Side-chain replacements in an antibody Fv directed at a DksA C4-type domain protein

The starting design is an antibody Fv modelled against a DksA C4-type domain-containing protein from Chloroflexota, lying across the target's helices and an adjoining stretch of strands and loops. All structures and binding outcomes described here come from computation, not experiment.

Target sequence: MAIDRLPRAEARVTEGQREAIEEAMRIIVEEDRERGVDPFATFGCRRCGKQRQLIGSVDYEGIRLCNSCATRFEMARMTGKARSAAAFVGQTTNAH

Starting design: VH: EVQLQESGAELMKPGASVKISCKATGYFDSRNPWEWIKQRPGHSLEWIGEILTFLNMAYYNEKVKGKVTFTADASSNTAYMQLSSLTSEDSAVYYCARWGNGLQYWGQGTTLTVSS VL: DIELTQSPATLSVTPGDSVSLSCRASQSVSEFLHWYQQKSHESPRLLIKYATESLSGIPSRFSGSGSGTDFTLSINSVETEDFGVYFCQQILNLPFTFGGGTKLDIK

A model of the two together, with the target as the first chain:
Amino acid sequence: MAIDRLPRAEARVTEGQREAIEEAMRIIVEEDRERGVDPFATFGCRRCGKQRQLIGSVDYEGIRLCNSCATRFEMARMTGKARSAAAFVGQTTNAH
Amino acid sequence: EVQLQESGAELMKPGASVKISCKATGYFDSRNPWEWIKQRPGHSLEWIGEILTFLNMAYYNEKVKGKVTFTADASSNTAYMQLSSLTSEDSAVYYCARWGNGLQYWGQGTTLTVSS
Amino acid sequence: DIELTQSPATLSVTPGDSVSLSCRASQSVSEFLHWYQQKSHESPRLLIKYATESLSGIPSRFSGSGSGTDFTLSINSVETEDFGVYFCQQILNLPFTFGGGTKLDIK
């Protein structure tokens, strides 16, 4: 049985999937603000390596990602490009 | 104070289905995944999968595809794991767990016994 | 699946002894390994995350070391409350597999 491939196609989130992920990430930011999470509280994001707002961050298996990196991870996870937050963080280490 | 309370022990017959619940009480973020872990008597822990309720997405161990289904009810802060087509190999303690603020919280475990 | 092999399977010690528990991964998991303690009739408890980071409230006699494929949990001066089973877990690749456990028994 021959496996024949279409012209190279990159795995990508659909526009609807991107919008759903981005909306969910905006909602948790709003929820944190409504609950009074300190807007000046920060933490060291393990993916980007910067001090980022605690508001809107997500903890994956003990790995905390800022809102932006969590958004990128969920898109990567949806397309199979990262199977875990740990793998996603390791990709940054190996991205060069 | 965060606490995870699982449903009580179940005695089931082969071929049946069962639904195990895990209720979170105290402050607990809706974005934290619900994780499910199996432990057969005298055996190690087995990761079953997780559900991210704020994204309505679930990730399963491939070994349990078709056997296990995760659901959740955000209004009651409760997650569910349904096991179908039960066999004696499904007899185990089932834990739920969640990460939050760099800590991990575990339910007390639900003992499932499948016997004829 | 990434296989984690723990050794020894059972370790019998007297309180006050210092011990090392081994976890070997079938492929590199970098630092993405957790250690758990499970006492009889209890849920597991996380002791160490990322191979070396102790959680708040965990006694200082517990420490983790290693990276890649070889990991060690060390307990300096074992106390009677430390007896139980210890598991490692990798969190790099799905499924997030656990090791088979090391039982720490009183001699």

Numbering is sequential along each chain; binder residues are marked VH or VL, and unmarked residues are the target's. CDR-H1 lies by Ile28, Asp32 and Arg35, while CDR-H2 reaches the helices bearing Ile21 and Arg77. CDR-H3 meets the segment from Asp59 to Gly62, and the VL loops cover Arg46, Ile63 and the region around Ala86. Each trial modifies the working design, the best obtained so far.

The first trial changes VH Leu55, which rests on Ile21 and Glu74, to Tyr, and VL Ile91, against Glu61 and Ile63, to Leu. The pair leaves predicted binding about the same and is not kept. In a shifted pose, the tyrosine hydrogen-bonds to Glu74 and meets Arg77 and Met78, while the leucine makes little contact. Gains and losses may cancel.

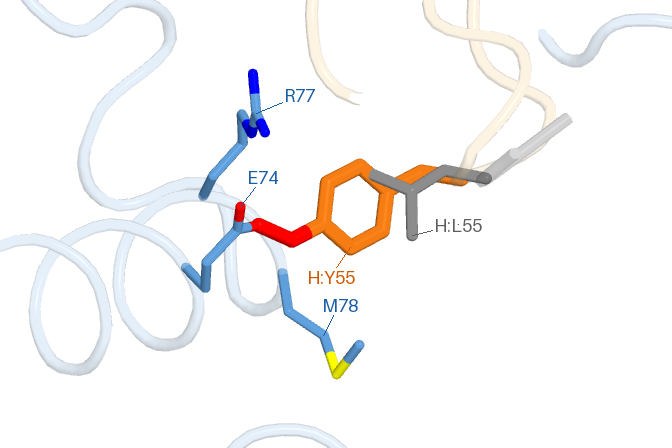
VH Leu55 to Tyr near Glu74, Arg77 and Met78, with the old binder laid onto the new pose (old side chain gray, new orange, target blue). In every panel, a dashed line is a polar contact in that particular model; only those that persist from model to model count as bonds in the text.

Next, VH Leu52, grazing Tyr60, Glu74 and Arg77, becomes Asp, and VL Phe32, packed against Ile63, Ala86 and Val89, becomes Ile. This binder is predicted to be looser than the working design. The pose moves, and although the aspartate pairs with Arg77, the isoleucine retains only Ala86. Reduced nonpolar coverage may outweigh the new salt bridge.

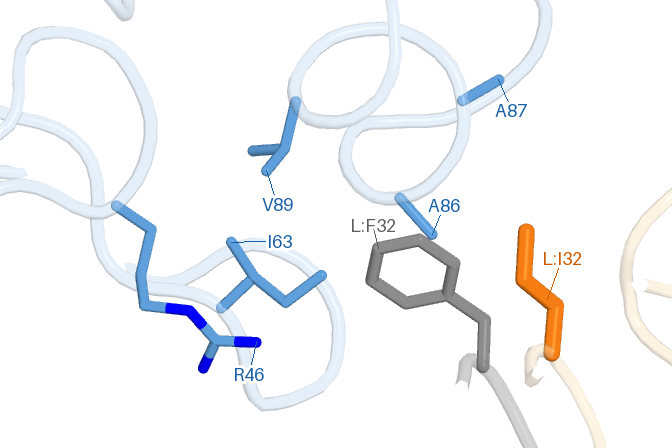
VL Phe32 to Ile, with Ile63, Ala86 and Val89.

The third trial takes VL Lys49, a framework residue just brushing Gly62, to Tyr. The variant is a comparable candidate in predicted affinity, and the working design stands. The tyrosine finds no stable partner, which suggests a peripheral position.

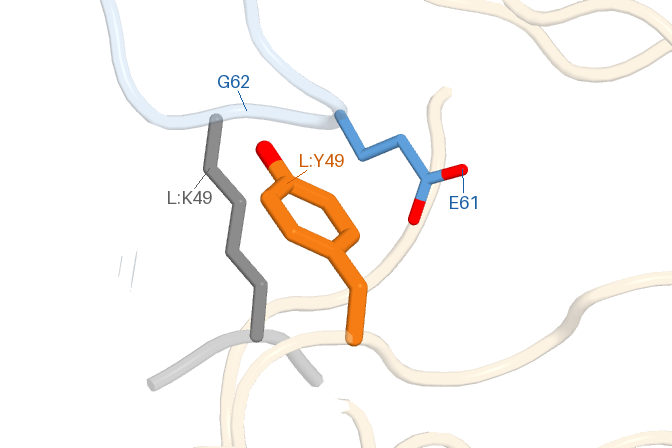
VL Lys49 to Tyr, with Glu61 and Gly62.

The fourth trial combines VH Glu35 to His with VH Glu50 to Ile. Both glutamates lie near the like-charged Glu61, and VH Glu50 also pairs with Arg77. The combination loses heavily on predicted binding. No reliable pose emerges, so one can only infer that relieving repulsion fails to compensate for removing the salt bridge.

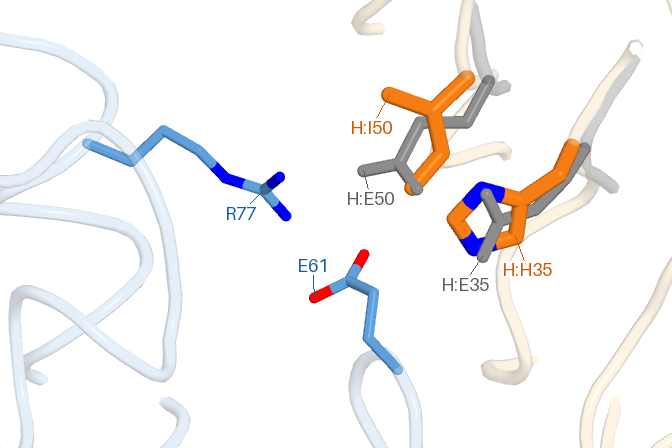
VH Glu50 to Ile and VH Glu35 to His, laid onto the earlier pose, with Glu61 and Arg77.

In the fifth trial, VH Arg31 becomes Ser and VL Asn93, which skims Ser84, becomes Asp. The arginine touches Ile28, Val58 and the Ser57 backbone, and pairs with Asp32 close to the positive Arg35. The replacements render the binder far stickier in the model, and both enter the working design. The serine keeps Ile28 and Ser57, the aspartate forms a salt bridge with Arg83, and VH Asp29 switches from Arg35 to Arg64. Better charge matching is plausible, though neither replacement is tested alone.

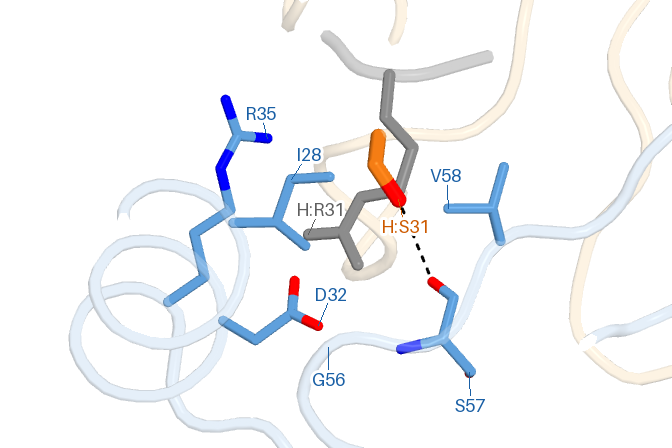
VH Arg31 to Ser, with Ile28, Asp32, Arg35 and Ser57.

The sixth trial changes VH Glu50, the partner of Arg77, to Gly. The binder is expected to be far looser than the working design, and its placement is again uncertain. Glycine, like isoleucine, cannot pair with arginine, so the salt bridge probably matters more than the repulsion from Glu61.

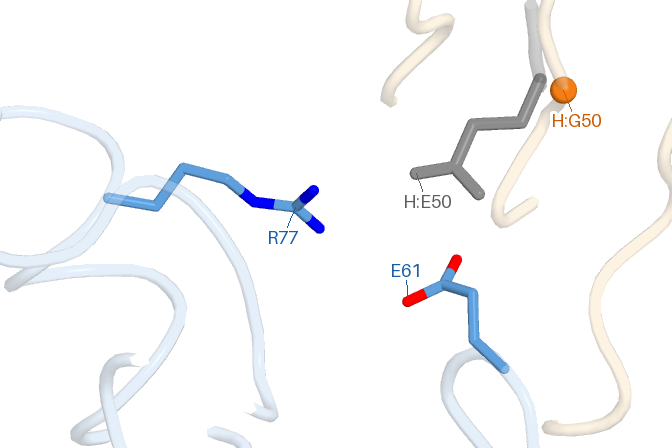
VH Glu50 to Gly, laid onto the earlier pose, with Glu61 and Arg77.

VL Ser30, which has no lasting contact, then becomes Trp, while VL Phe96, lying against Glu61 and Ser84, becomes Asn. The result is a much weaker candidate by prediction. The tryptophan reaches Gly90 in an altered pose, but the asparagine scarcely meets Glu61. A peripheral contact may be poor compensation for lost central packing.

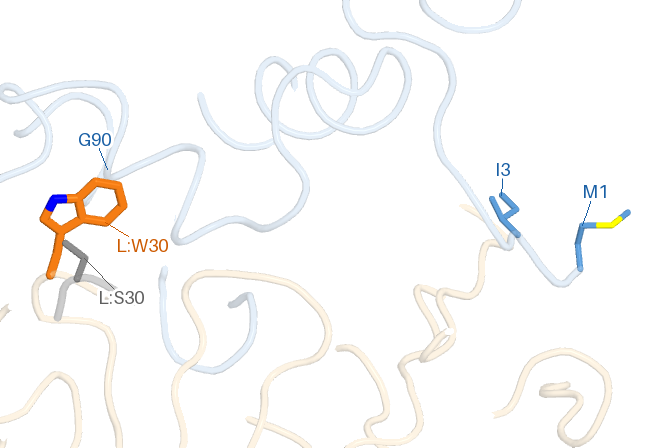
VL Ser30 to Trp, with Met1, Ile3 and Gly90.

The eighth trial changes VL Phe32, on Ile63, Ala86 and Val89, to Tyr. Against the working design, it loses on predicted binding. The ring keeps Ile63 and Ala86 but gives up Val89, and several CDR-H1 contacts disappear. The added hydroxyl may suit this nonpolar patch poorly.

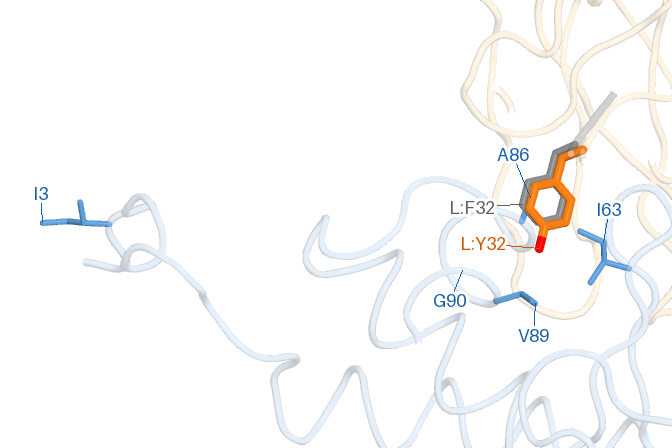
VL Phe32 to Tyr, with Ile63, Ala86 and Val89.

The ninth trial takes VH Asn32, which packs against Asp59 and hydrogen-bonds to its backbone, to Ser. This makes the modelled binder stickier and is carried forward. Serine preserves the hydrogen bond with less bulk, perhaps fitting more easily beside the strand, but no new contact explains the gain.

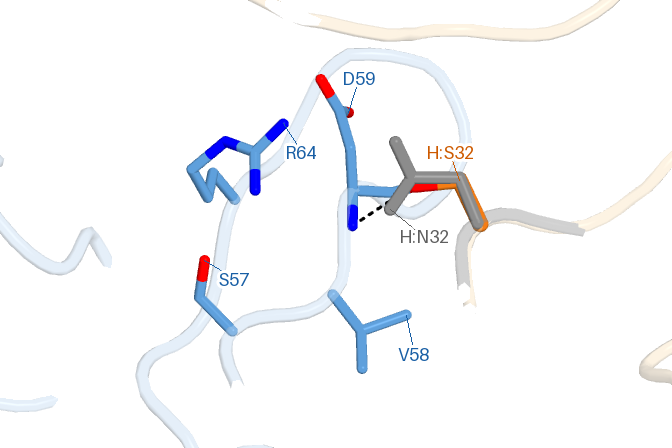
VH Asn32 to Ser, with Ser57, Val58, Asp59 and Arg64.

The tenth trial pairs VL Phe32 to Ile with VL Phe96 to Arg, replacing the rings that cover the Ile63 patch and Glu61, respectively. Predicted binding is far looser than for the working design. The pose shifts and the isoleucine again holds only Ala86. The arginine pairs with Glu61 and bonds to the Arg83 backbone, apparently too little to make up for both rings.

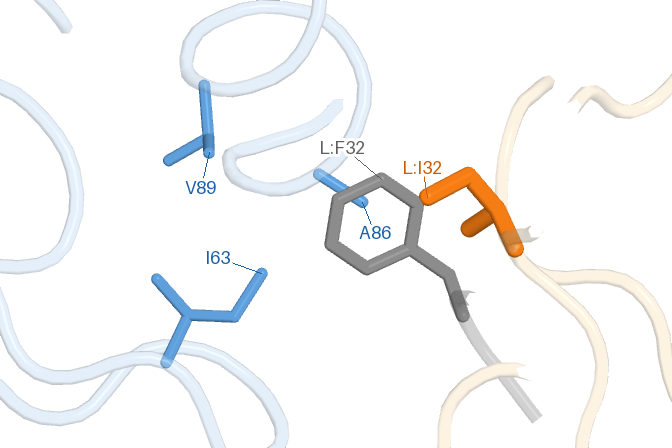
VL Phe32 to Ile, with Ile63, Ala86 and Val89.

VL Phe96, on Glu61 and Ser84, again becomes Arg in the eleventh trial, alongside a change to Gly at VH Ser31, which touches Ile28 and the Ser57 backbone. The variant is a weaker candidate in the prediction. The glycine hardly engages the target. The arginine keeps the ring's partners and adds a salt bridge to Glu61, but approaches Arg77, where repulsion may offset that benefit.

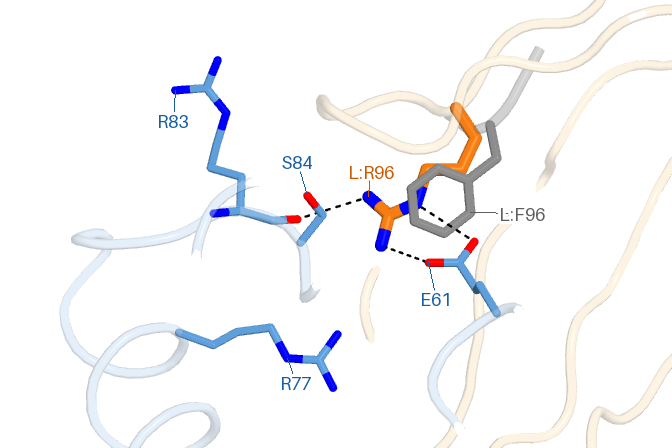
VL Phe96 to Arg, with Glu61, Arg77, Arg83 and Ser84.

The twelfth trial changes VH Ser31, by Ile28 and Ser57, to Val, and VH Trp99, spanning Asp59, Glu61 and Gly62, to Asn. The pair loses by a wide margin on computed binding. In the resulting shifted pose, the valine meets Ile28, Val58 and Tyr60, but the asparagine touches only Glu61. Losing the broad indole surface is a plausible cause, though not an isolated one.

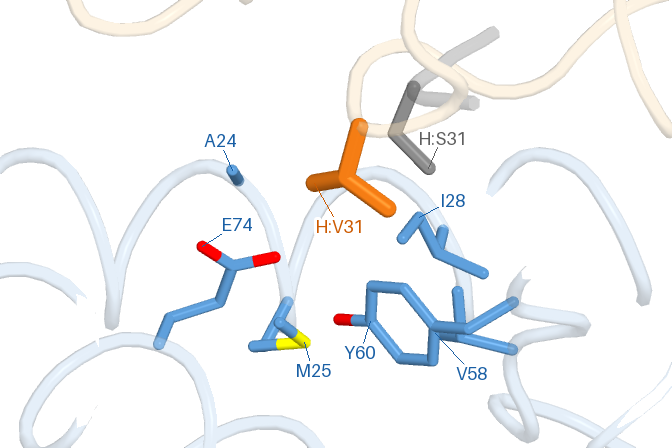
VH Ser31 to Val near Ile28, Val58 and Tyr60, with the old binder laid onto the new pose.

The thirteenth trial changes only VL Phe96, against Glu61 and Ser84, to Gln. This renders the binder far less sticky in the model. Glutamine hydrogen-bonds to Glu61 but loses the packing, and some CDR-H1 contacts lapse. Together with the asparagine and arginine variants, this suggests that polar bonds substitute poorly for the flat ring.

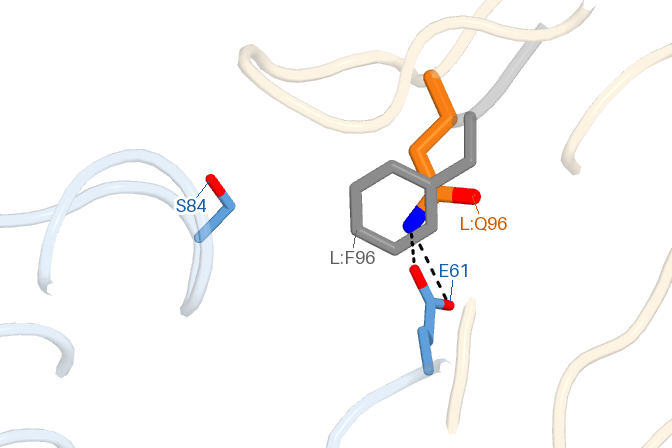
VL Phe96 to Gln, with Glu61 and Ser84.

In the fourteenth trial, VH Ser31, by Ile28 and Ser57, returns to Arg, and VH Leu103, which makes no persistent contact, becomes Gly. The binder is predicted to be tighter, and both replacements are kept. The arginine, though still near Arg35, now pairs with both Glu31 and Asp32, and its backbone bonds to those of Ser57 and Asp59. These contacts may explain the gain, but the glycine, which remains off the target, could act through the shape of CDR-H3. The earlier improvement may therefore have owed little to removing this arginine.

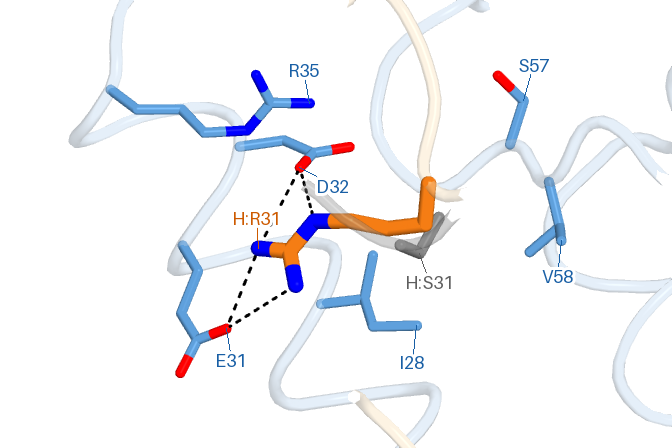
VH Ser31 to Arg, with Ile28, Glu31, Asp32, Arg35 and Ser57.

The fifteenth trial takes VH Asn56, without a regular partner, to Ile, and VL Leu94, whose backbone bonds to Arg83, to Trp. The variant is a far weaker candidate in computed affinity. The isoleucine reaches Met1 and the tryptophan lies against Arg77 and Arg83, but the pose moves and CDR-H1 loses contacts with Val37 and Leu54. The added bulk may displace the binder.

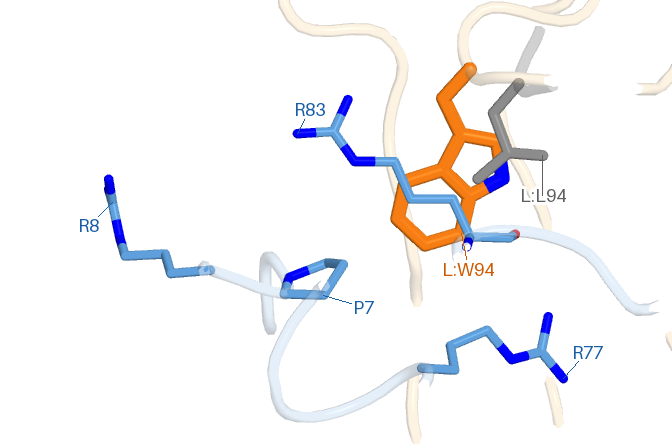
VL Leu94 to Trp, with Arg77 and Arg83.

The sixteenth trial changes VH Ser32, against Asp59, to Arg, and VH Phe54, on Met25, Ile28 and Val58, to Trp. Against the working design, the pair loses heavily on predicted binding. The arginine pairs with Asp59 but crowds the like-charged Arg64, whose salt bridge to VH Asp29 disappears. The tryptophan exchanges Met25 for Tyr60. Either enlargement could be responsible.

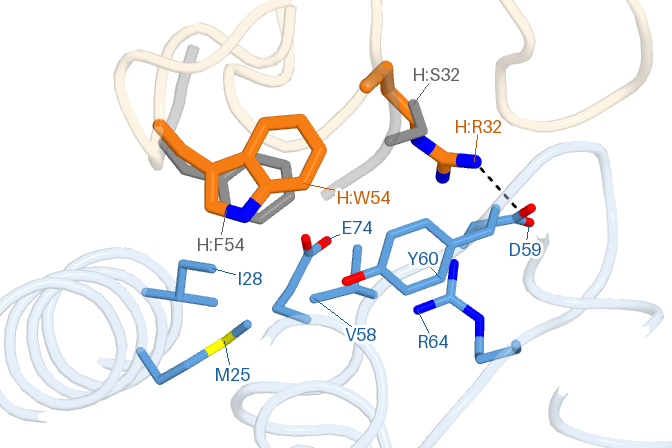
VH Phe54 to Trp and VH Ser32 to Arg, with Met25, Ile28, Val58, Asp59, Tyr60 and Arg64.

The best design overall is that of the fourteenth trial, predicted to bind far better than the start and with a confidently modelled interface. Its net replacements are VH Asn32 to Ser, VH Leu103 to Gly and VL Asn93 to Asp.

Final design: VH: EVQLQESGAELMKPGASVKISCKATGYFDSRSPWEWIKQRPGHSLEWIGEILTFLNMAYYNEKVKGKVTFTADASSNTAYMQLSSLTSEDSAVYYCARWGNGGQYWGQGTTLTVSS VL: DIELTQSPATLSVTPGDSVSLSCRASQSVSEFLHWYQQKSHESPRLLIKYATESLSGIPSRFSGSGSGTDFTLSINSVETEDFGVYFCQQILDLPFTFGGGTKLDIK

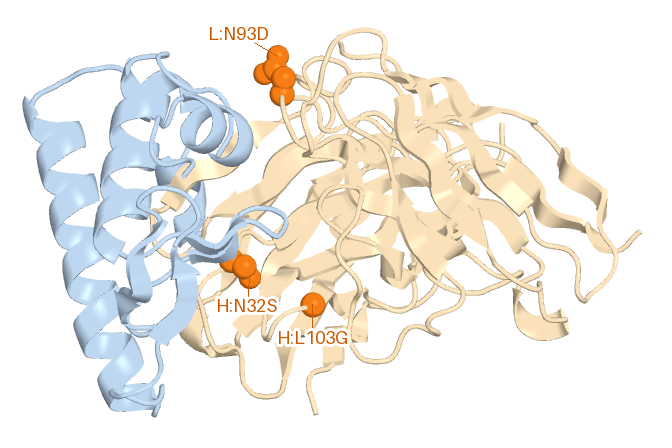
The whole final complex, with the target pale blue, the binder pale orange and side chains differing from the start as orange spheres.

The predictions favor aromatic packing at the centre of this site, with matched charges around it. Single replacements support Phe at VL 96 over Glu61 and Ser84, Phe at VL 32 by Ile63 and Ala86, Glu at VH 50 opposite Arg77, and a small Ser at VH 32 beside Asp59. Paired replacements suggest, less firmly, keeping VH Trp99 and VH Phe54, with Asp at VL 93 facing Arg83 and Arg at VH 31 facing Glu31 and Asp32. The models disfavor exchanging central rings for polar side chains, removing the acidic partner of Arg77, and adding bulk or positive charge that disturbs the fit of CDR-H1, even when the replacement makes a new contact of its own.